# What makes a nanobody better against IbaG: a mutation-by-mutation walkthrough

Target, the acid stress protein IbaG from *Buchnera aphidicola* (possibly one domain of it): MQLDKIQNTIKNQLNLKKVLISNHNNHFLITAIGNSFIGMNSLKRQKSIYKILMPYFLTKEIHAVQIQAYTVSEWDQKKFNEK
Starting binder, a nanobody (VHH): DVQLVESGGGSVQAGGSLRLSCAASGKSIRRFIVGWFRQAPGKEREGVAAGLSKFGITYYADSVKGRFTVSLDNAENTVYLQMNSLKPEDTALYYCAAMLIRASSRDKNDPHIYWGQGTQVTVSS

Co-folded model of the target and the binder:
Amino acid sequence: MQLDKIQNTIKNQLNLKKVLISNHNNHFLITAIGNSFIGMNSLKRQKSIYKILMPYFLTKEIHAVQIQAYTVSEWDQKKFNEK
Amino acid sequence: DVQLVESGGGSVQAGGSLRLSCAASGKSIRRFIVGWFRQAPGKEREGVAAGLSKFGITYYADSVKGRFTVSLDNAENTVYLQMNSLKPEDTALYYCAAMLIRASSRDKNDPHIYWGQGTQVTVSS
């Protein structure tokens, strides 16, 4: 599993602050954080990430994903509320 | 749960065209990335093209880019691969695969990839 490669590819192509991929029971959760998402609704954010993932689906390195995409402000508010 | 049936393979001269079909049943193709894979004798299976109907996304391997086109027909629950400008090196057994884009908690042990049986494409010089 080459998750670090996929994380870096998403981060670099979308110019994001942070990308983390975790695997729980063969479900992949992608958390992507960055201000490139400002002005994008949830579907547009998801579309931008799926475009990058297509080669990895084709090599079967990744499957069955859930995407959570945040601006930096949205992420900071989420972590603040969790504390 | 998903059955995939390929058709449209055959023999053609170099420079010719073929259109492959992948008819899906059981679930909507909108839930999947539907990919086309090929395997030539003595080679590893390789992905050549894929489509994600939900977002209108397609992707192509460099070796087929500009020559192959994926299209998805949600009404017929069918994915097509239009292959133009065919070359002898395109000769292979072609498979479609449906790759689940979002896992469900109900499907914890379910395979996330469903395969068709394959259809042969032969391109002669």

Both chains are numbered sequentially from the first residue shown. The site is mostly one greasy helical face with lysines along it: L43, Q46, K47, Y50, K51, M54, P55, F57 and L58. Beside it lie K60, H63 and A64 in a loop, V65 at the start of a strand, and N26 and H27. In the starting model, CDR2 and I33 of CDR1 cover the helices, while CDR3 reaches the loop and strand.

Structures and outcomes alike are computer estimates; every gain, loss or null result below is a prediction, not a measurement. Each mutant is compared with the baseline, meaning the best design so far, and replaces it only if it is predicted to do better.

## 1. I29L + M99Q + D107E + N109P

I29 is in CDR1 and the other three are in CDR3. Only M99 has a steady contact in the baseline, against the target's F57. I29, D107 and N109 have none.

This mutant is predicted to bind better, so all four mutations carry forward. Q99 still rests on F57, but also reaches H63, and its side chain hydrogen-bonds to the backbone of A64. P109 now sits against H27, and the unchanged R102 picks up a hydrogen bond to Q66. L29 and E107 still touch nothing steadily. A likely contributor is the polar end of Q99, which can form a hydrogen bond that methionine cannot, but the four changes are not separated.

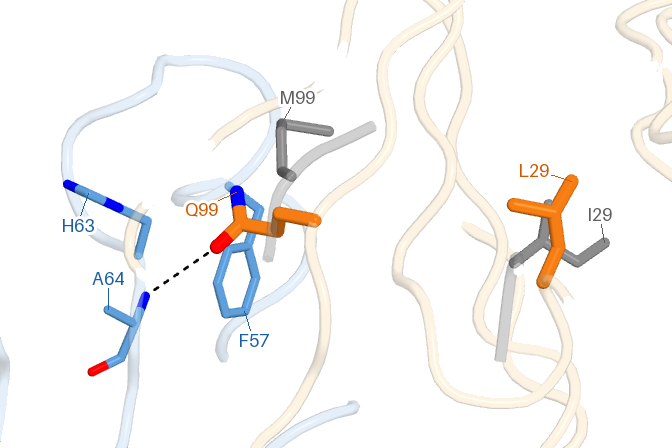
Close-up of M99Q and I29L, with the target's F57, H63 and A64. The close-ups each come from a single predicted structure, whose polar contacts are dashed; the discussion ignores those that don't recur across predictions.

## 2. A50G + I57V + I101V + S105G

Three of these trim greasy side chains. In CDR2, A50 touches the target's L58, and I57 covers Y50, K51 and M54. In CDR3, I101 lies on Y50, while S105 only grazes Q66.

The mutant is predicted to bind far worse, and the baseline stays. G50 makes only passing contact with M54 and L58, and V57 lets go of Y50. V101 keeps its contact, and G105 even gains a backbone hydrogen bond to Q66, though R102 loses its own contacts there. The loss of hydrophobic volume in CDR2 may be what hurts.

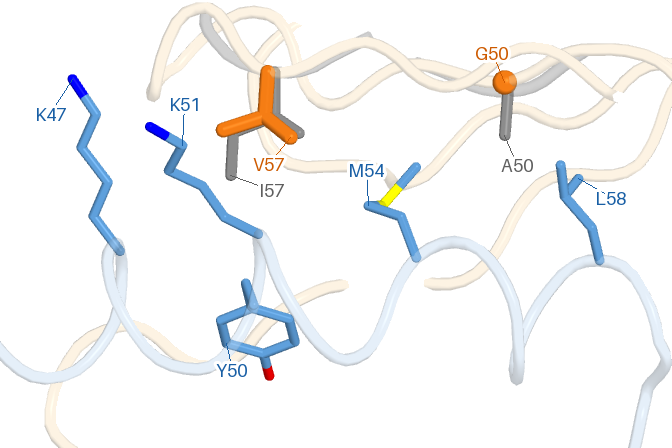
Close-up of I57V and A50G, with the target's K47, Y50, K51, M54 and L58.

## 3. I33S + G51K

I33, in CDR1, is buried against the target's Y50, M54 and F57. G51, in CDR2, just brushes M54.

Together these mutations are predicted to be strongly deleterious, so neither is kept. The model does not place this mutant reliably, so its new contacts can't be read. A plausible reason is that S33 offers a small polar group where the target presents a greasy surface, but G51K also adds bulk and charge, and the two are not tested apart.

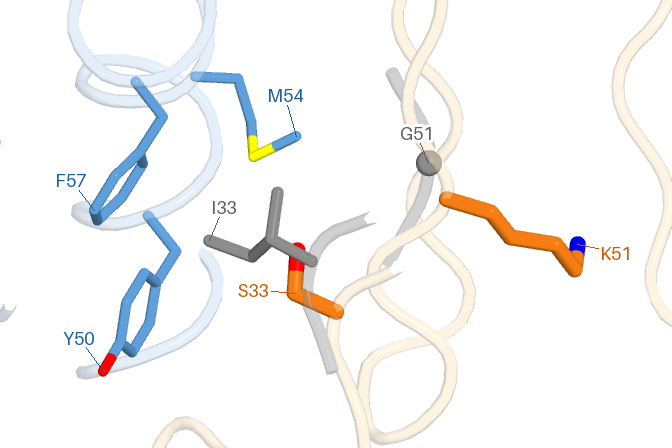
Close-up of I33S and G51K, with the target's Y50, M54 and F57.

## 4. L52K + P111L

L52, in CDR2, sits on the target's Y50. P111, late in CDR3, lightly touches N26, H63 and A64.

The pair is predicted to weaken binding by a large margin, and the baseline is unchanged. Again the predicted placement is too uncertain to compare contacts. L52K swaps a greasy side chain for a positive charge on a surface that already carries K47 and K51, which probably doesn't help. What P111L does on its own is unknown.

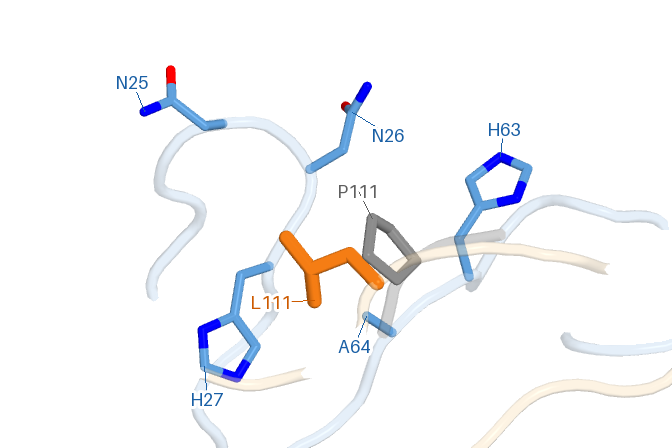
Close-up of P111L, with the target's N25, N26, H27, H63 and A64.

## 5. L52F + F55L + I57T + Q99L

Three CDR2 residues change here. L52 covers the target's Y50, F55 covers K47 and Y50 with a backbone hydrogen bond to K47, and I57 covers Y50, K51 and M54. In CDR3, Q99 holds F57, H63 and the backbone of A64.

This is a far poorer predicted binder, and none of the four is carried on. The nanobody settles in a different pose: F52 has no steady contact, L55 only skims K51, T57 keeps just K51 (now with a hydrogen bond), and L99 moves to Y50. With so much hydrophobic and aromatic cover changed at once, the old arrangement may no longer be favored, but no single mutation can be blamed.

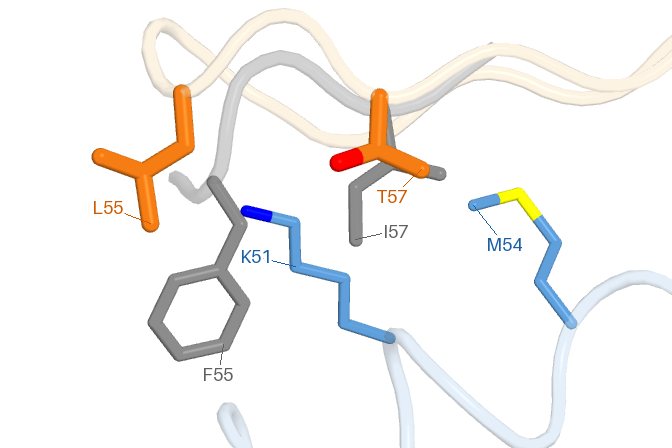
Close-up of I57T and F55L, with the old binder laid onto the new pose and the target's K51 and M54 shown.

## 6. I57E + Y59W

Both residues are in CDR2. I57 packs against the target's Y50, K51 and M54, and Y59 against M54, P55 and L58.

The mutant is predicted to bind much more weakly, so I57 and Y59 remain. No trustworthy pose comes out of the model. E57 might have been expected to pair with K51, but it also puts a charge where a greasy side chain had been covering Y50 and M54, and that cost may dominate. Y59W could contribute too.

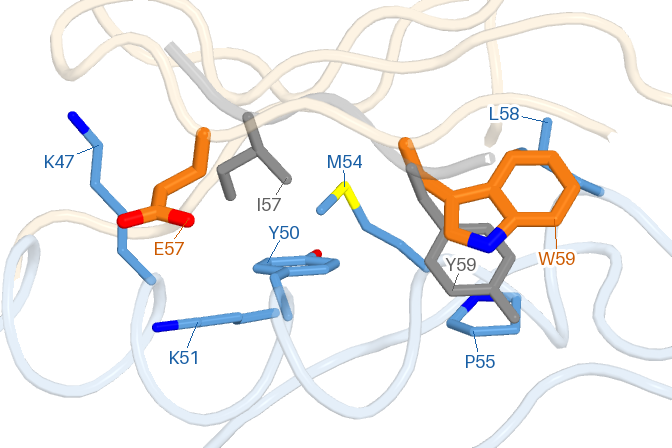
Close-up of Y59W and I57E, with the target's K47, Y50, K51, M54, P55 and L58.

## 7. S105P

This is a single change in CDR3, where S105 barely meets the target's Q66.

It is predicted to be neutral, and the baseline keeps S105. P105 has no steady contact, and R102 loses its hydrogen bond and packing on Q66. Why that loss costs nothing is not clear from the contacts.

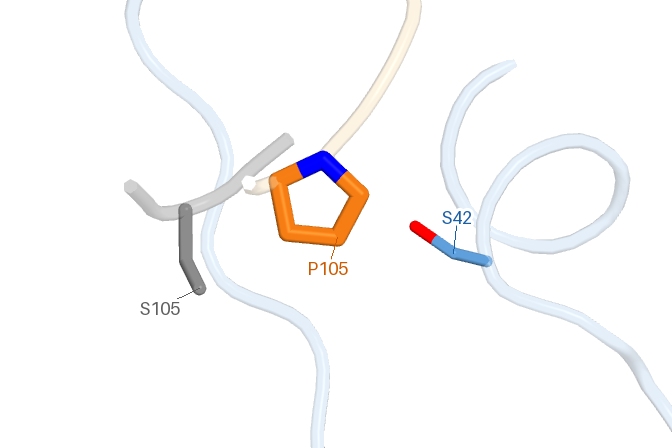
Close-up of S105P, with the old binder laid onto the new pose and the target's S42 shown.

## 8. I33Y + F55L + Y59W + I101P

Four contact residues change. I33 covers the target's Y50, M54 and F57; F55 covers K47 and Y50 and hydrogen-bonds to K47 through its backbone; Y59 covers M54, P55 and L58; and I101 covers Y50.

Predicted binding falls sharply, and all four are dropped. The model gives no dependable placement, so there are no new contacts to interpret. Changing the size and shape of four packed side chains at once plausibly spoils the fit, but the shares can't be divided.

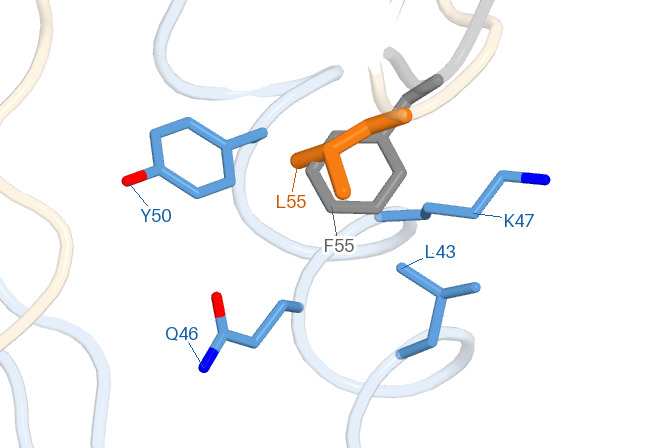
Close-up of F55L, with the target's L43, Q46, K47 and Y50.

## 9. A50S + F55I + R102A + S105T

In CDR2, A50 rests on the target's L58, and F55 on K47 and Y50 with a backbone hydrogen bond to K47. In CDR3, R102 hydrogen-bonds to H27 and Q66, and S105 grazes Q66.

The combination is predicted to be highly deleterious; the baseline holds. S50 keeps L58, and I55 keeps K47 and Y50 and adds L43, but loses the backbone hydrogen bond. A102 hardly meets Y50 and V65, while T105 gains a backbone hydrogen bond to Q66. The smaller, non-aromatic side chain at 55 may be part of the problem, though the other changes are mixed in.

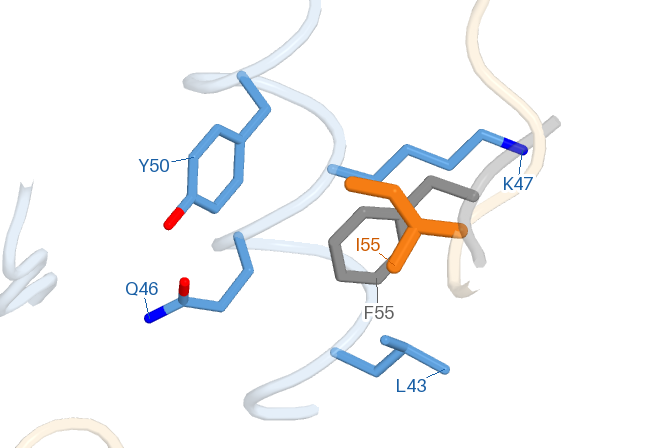
Close-up of F55I, with the target's L43, Q46, K47 and Y50.

## 10. I33M + A50Y + D110W + P111Y

I33 covers the target's Y50, M54 and F57, and A50 touches L58. In CDR3, D110 has no steady contact, and P111 lightly meets N26, H63 and A64.

This mutant, too, is predicted to bind far worse, and nothing carries over. On paper the new residues do well: M33 keeps all its partners, Y50 of the binder adds F57, and Y111 rests on H63. Elsewhere, Q99 loses H63 and R102 loses Q66. One possibility is that three large aromatic residues bring more bulk than this interface accommodates.

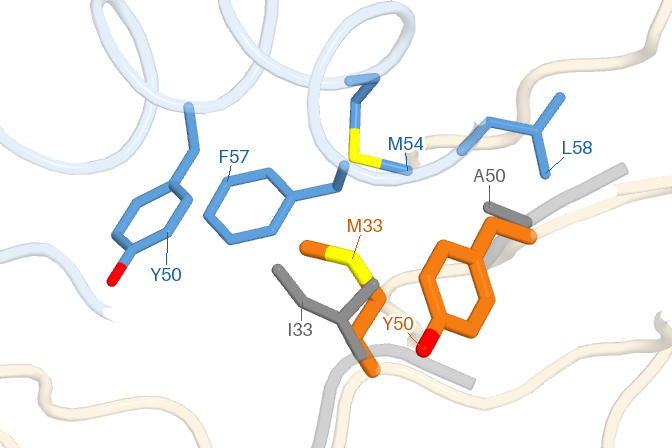
Close-up of I33M and A50Y, with the target's Y50, M54, F57 and L58.

## 11. I57Q + I101M

I57 spans the target's Y50, K51 and M54 from CDR2, while I101 covers Y50 from CDR3.

The pair is predicted to weaken binding greatly, so both isoleucines stay. Q57 retains only K51. M101 holds Y50 and adds K47, but F55 loses its backbone hydrogen bond to K47. The likelier culprit is the polar glutamine, which suits Y50 and M54 less well than isoleucine does, though I101M is not ruled out.

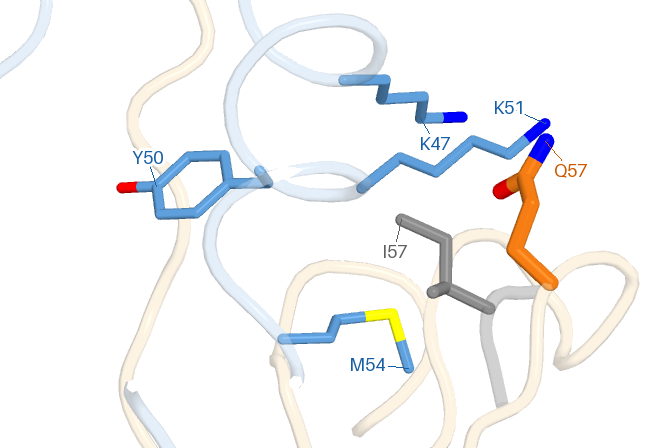
Close-up of I57Q, with the target's K47, Y50, K51 and M54.

## 12. L100E + S105P

Both are in CDR3. L100 has no steady contact, and S105 only skims the target's Q66.

The double mutant is predicted to bind more tightly, and both mutations join the baseline. P105 now makes a backbone hydrogen bond to Q66 and sits against Q68. F55 adds Q46, and K108 and P109 both engage H27, while R102 lets go of Q66. Since S105P alone is neutral on this same baseline, L100E seems to matter, either by itself or in combination. E100 touches nothing steadily; its negative charge may suit a lysine-rich target, but the contacts don't show this.

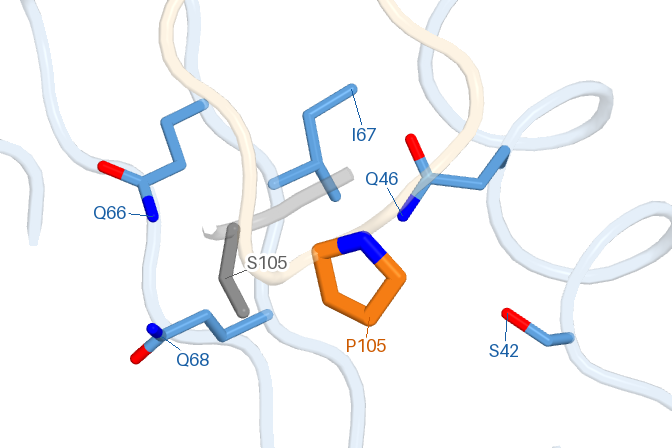
Close-up of S105P, with the target's S42, Q46, Q66, I67 and Q68.

## 13. I57L + Q99M

I57 covers the target's Y50, K51 and M54, and Q99 rests on F57.

This is a poorer predicted binder, though not drastically so, and the baseline stands. L57 gains K47 but gives up M54; M99 keeps F57 and adds H63. K108 loses H27, and P109 trades V65 for H27. Leucine has the same greasy character as isoleucine but a different shape, which may explain the lost reach to M54. The effect of Q99M is not isolated.

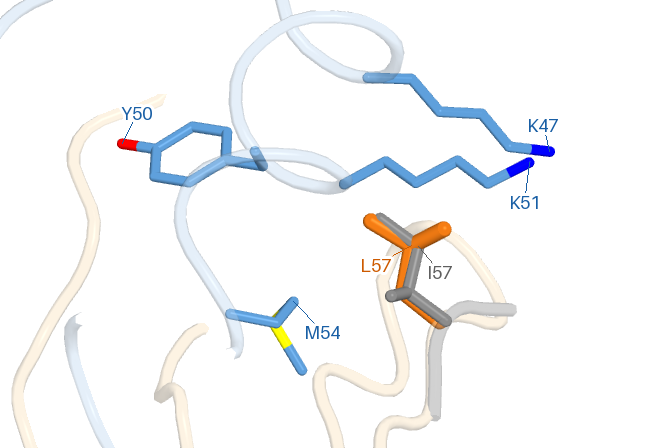
Close-up of I57L, with the target's K47, Y50, K51 and M54.

## 14. R102P

R102, in CDR3, now makes only glancing contact with the target's Q46 and Y50.

On its own, this mutation is predicted to be beneficial, and P102 enters the baseline. The new side chain is no busier, just skimming Y50 and V65. Around it, F55 gains L43 and P109 packs against H27, while L52 loses M54 and P105 loses Q68. Because direct contacts hardly change, the benefit may come from proline's rigidity holding the loop in a suitable shape.

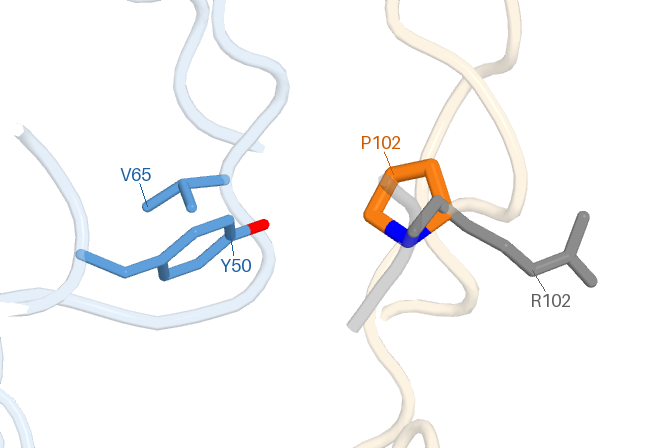
Close-up of R102P, with the target's Y50 and V65.

## 15. I33Y + G51A + Y59M + I101V

I33 covers the target's Y50, M54 and F57; G51 brushes M54; Y59 covers M54, P55 and L58; I101 covers Y50.

The result is predicted to be a much weaker binder, and the baseline is kept. Y33 loses Y50, M59 loses L58, and Q99 gives up F57 and H63. A51 and V101 keep what their predecessors had. Replacing aromatic Y59 with flexible methionine may cost some cover, but four changes are entangled here.

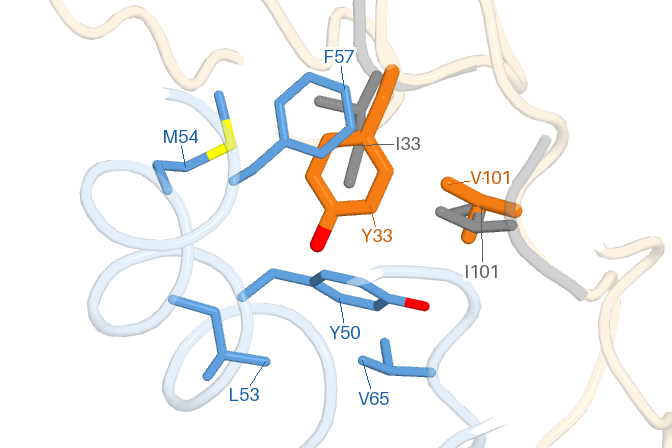
Close-up of I33Y and I101V, with the target's Y50, L53, M54, F57 and V65.

## 16. P102I

P102 only skims the target's Y50 and V65.

This one substitution is predicted to weaken binding severely, so P102 stays. I102 brushes more of the target than proline does, adding Q46 and Q66, so the contacts don't explain the drop. It does fit the idea that proline's stiffness, rather than its touch, is what matters here.

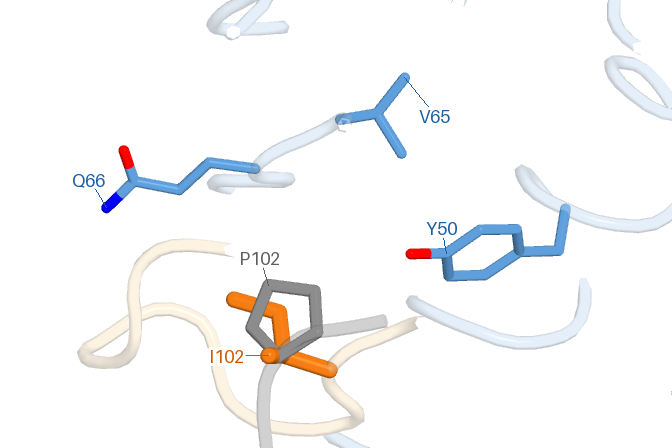
Close-up of P102I, with the target's Y50, V65 and Q66.

## 17. I33T + Y59L + Q99W + P109D

I33 covers the target's Y50, M54 and F57, and Y59 covers M54, P55 and L58. Q99 holds F57, H63 and the backbone of A64, and P109 lies against H27, A64 and V65.

Predicted binding is far worse, and none of these is retained. The pose is too uncertain to read contacts from. T33 is more polar and D109 is charged, both replacing side chains that pack closely, which is a reasonable but unseparated explanation.

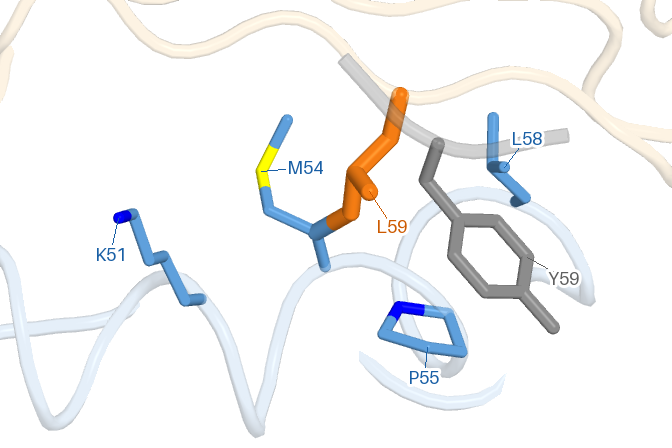
Close-up of Y59L, with the target's K51, M54, P55 and L58.

## 18. I101Y + P105Q

Both are in CDR3. I101 lies on the target's Y50, and P105 touches Q46 and makes a backbone hydrogen bond to Q66.

The pair is predicted to be strongly deleterious, leaving the baseline as it was. Y101 still meets Y50, and Q105 keeps the hydrogen bond while trading Q46 for Q68. I33, however, loses M54. Tyrosine is much bulkier than isoleucine and may push neighbors out of place, but the contacts alone don't account for so large a drop.

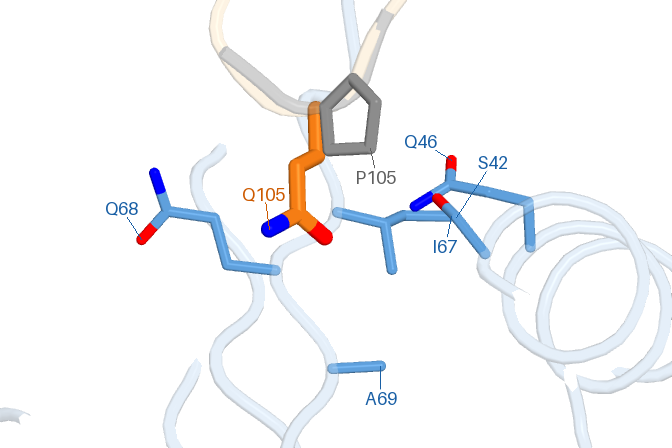
Close-up of P105Q, with the target's S42, Q46, I67, Q68 and A69.

## 19. F55I

F55, in CDR2, covers the target's L43, Q46, K47 and Y50, and its backbone hydrogen-bonds to K47.

Alone, the mutation is predicted to bind worse, and F55 remains. I55 keeps L43, K47 and Y50 but loses Q46 and the hydrogen bond. New contacts from I57 to K47 and from E107 to Q66 don't make up for it. The simplest reading is that isoleucine, smaller and without an aromatic ring, covers less of the helix.

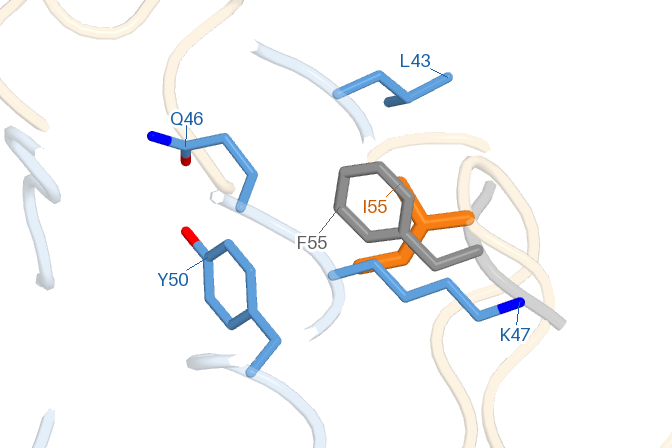
Close-up of F55I, with the target's L43, Q46, K47 and Y50.

## The best design and what this target wants

The best design is the mutant from trial 14, which combines I29L, M99Q, L100E, R102P, S105P, D107E and N109P. It is predicted to bind far better than the starting nanobody.

Final binder: DVQLVESGGGSVQAGGSLRLSCAASGKSLRRFIVGWFRQAPGKEREGVAAGLSKFGITYYADSVKGRFTVSLDNAENTVYLQMNSLKPEDTALYYCAAQEIPASPREKPDPHIYWGQGTQVTVSS

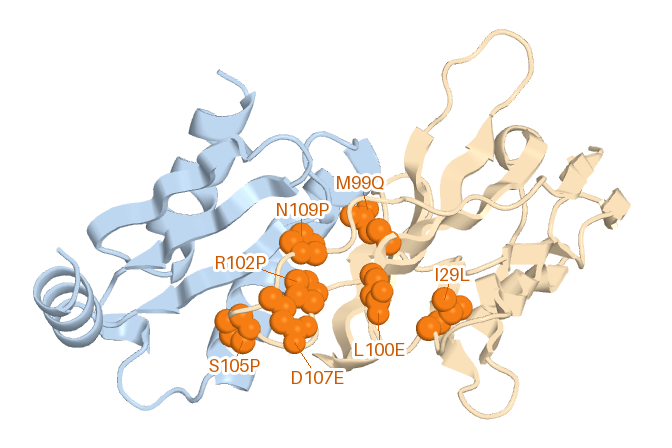
The whole final complex, with the target in pale blue, the binder in pale orange and the side chains that differ from the start as orange spheres.

The predictions favor a greasy, well-fitted patch over the target's Y50, M54, F57 and L58. I33, L52, I57, Y59 and I101 supply most of it, with small A50 fitted against L58. Every replacement tried at these positions comes out worse, whether polar, charged or merely a different shape. All were tested in combinations, though, so the cost of each is uncertain. F55 has firmer support: it wants to stay a large aromatic, since F55I is predicted to hurt even alone.

In CDR3, position 99 seems to suit glutamine, which can rest on F57 and hydrogen-bond to the backbone of A64. Position 102 gives the clearest lesson: proline is predicted to beat arginine and isoleucine in single swaps, although its contacts are slight. P105 and P109 belong to the best design, but S105P is neutral alone and N109P is never isolated. E100 probably helps, for reasons the contacts leave open.

The things to avoid are polar or charged side chains in the greasy patch, extra positive charge near K47, K51 and K60, and several simultaneous changes to packed residues. The binder's own R45 already sits close to K60, a like-charge pairing that no mutant here tests.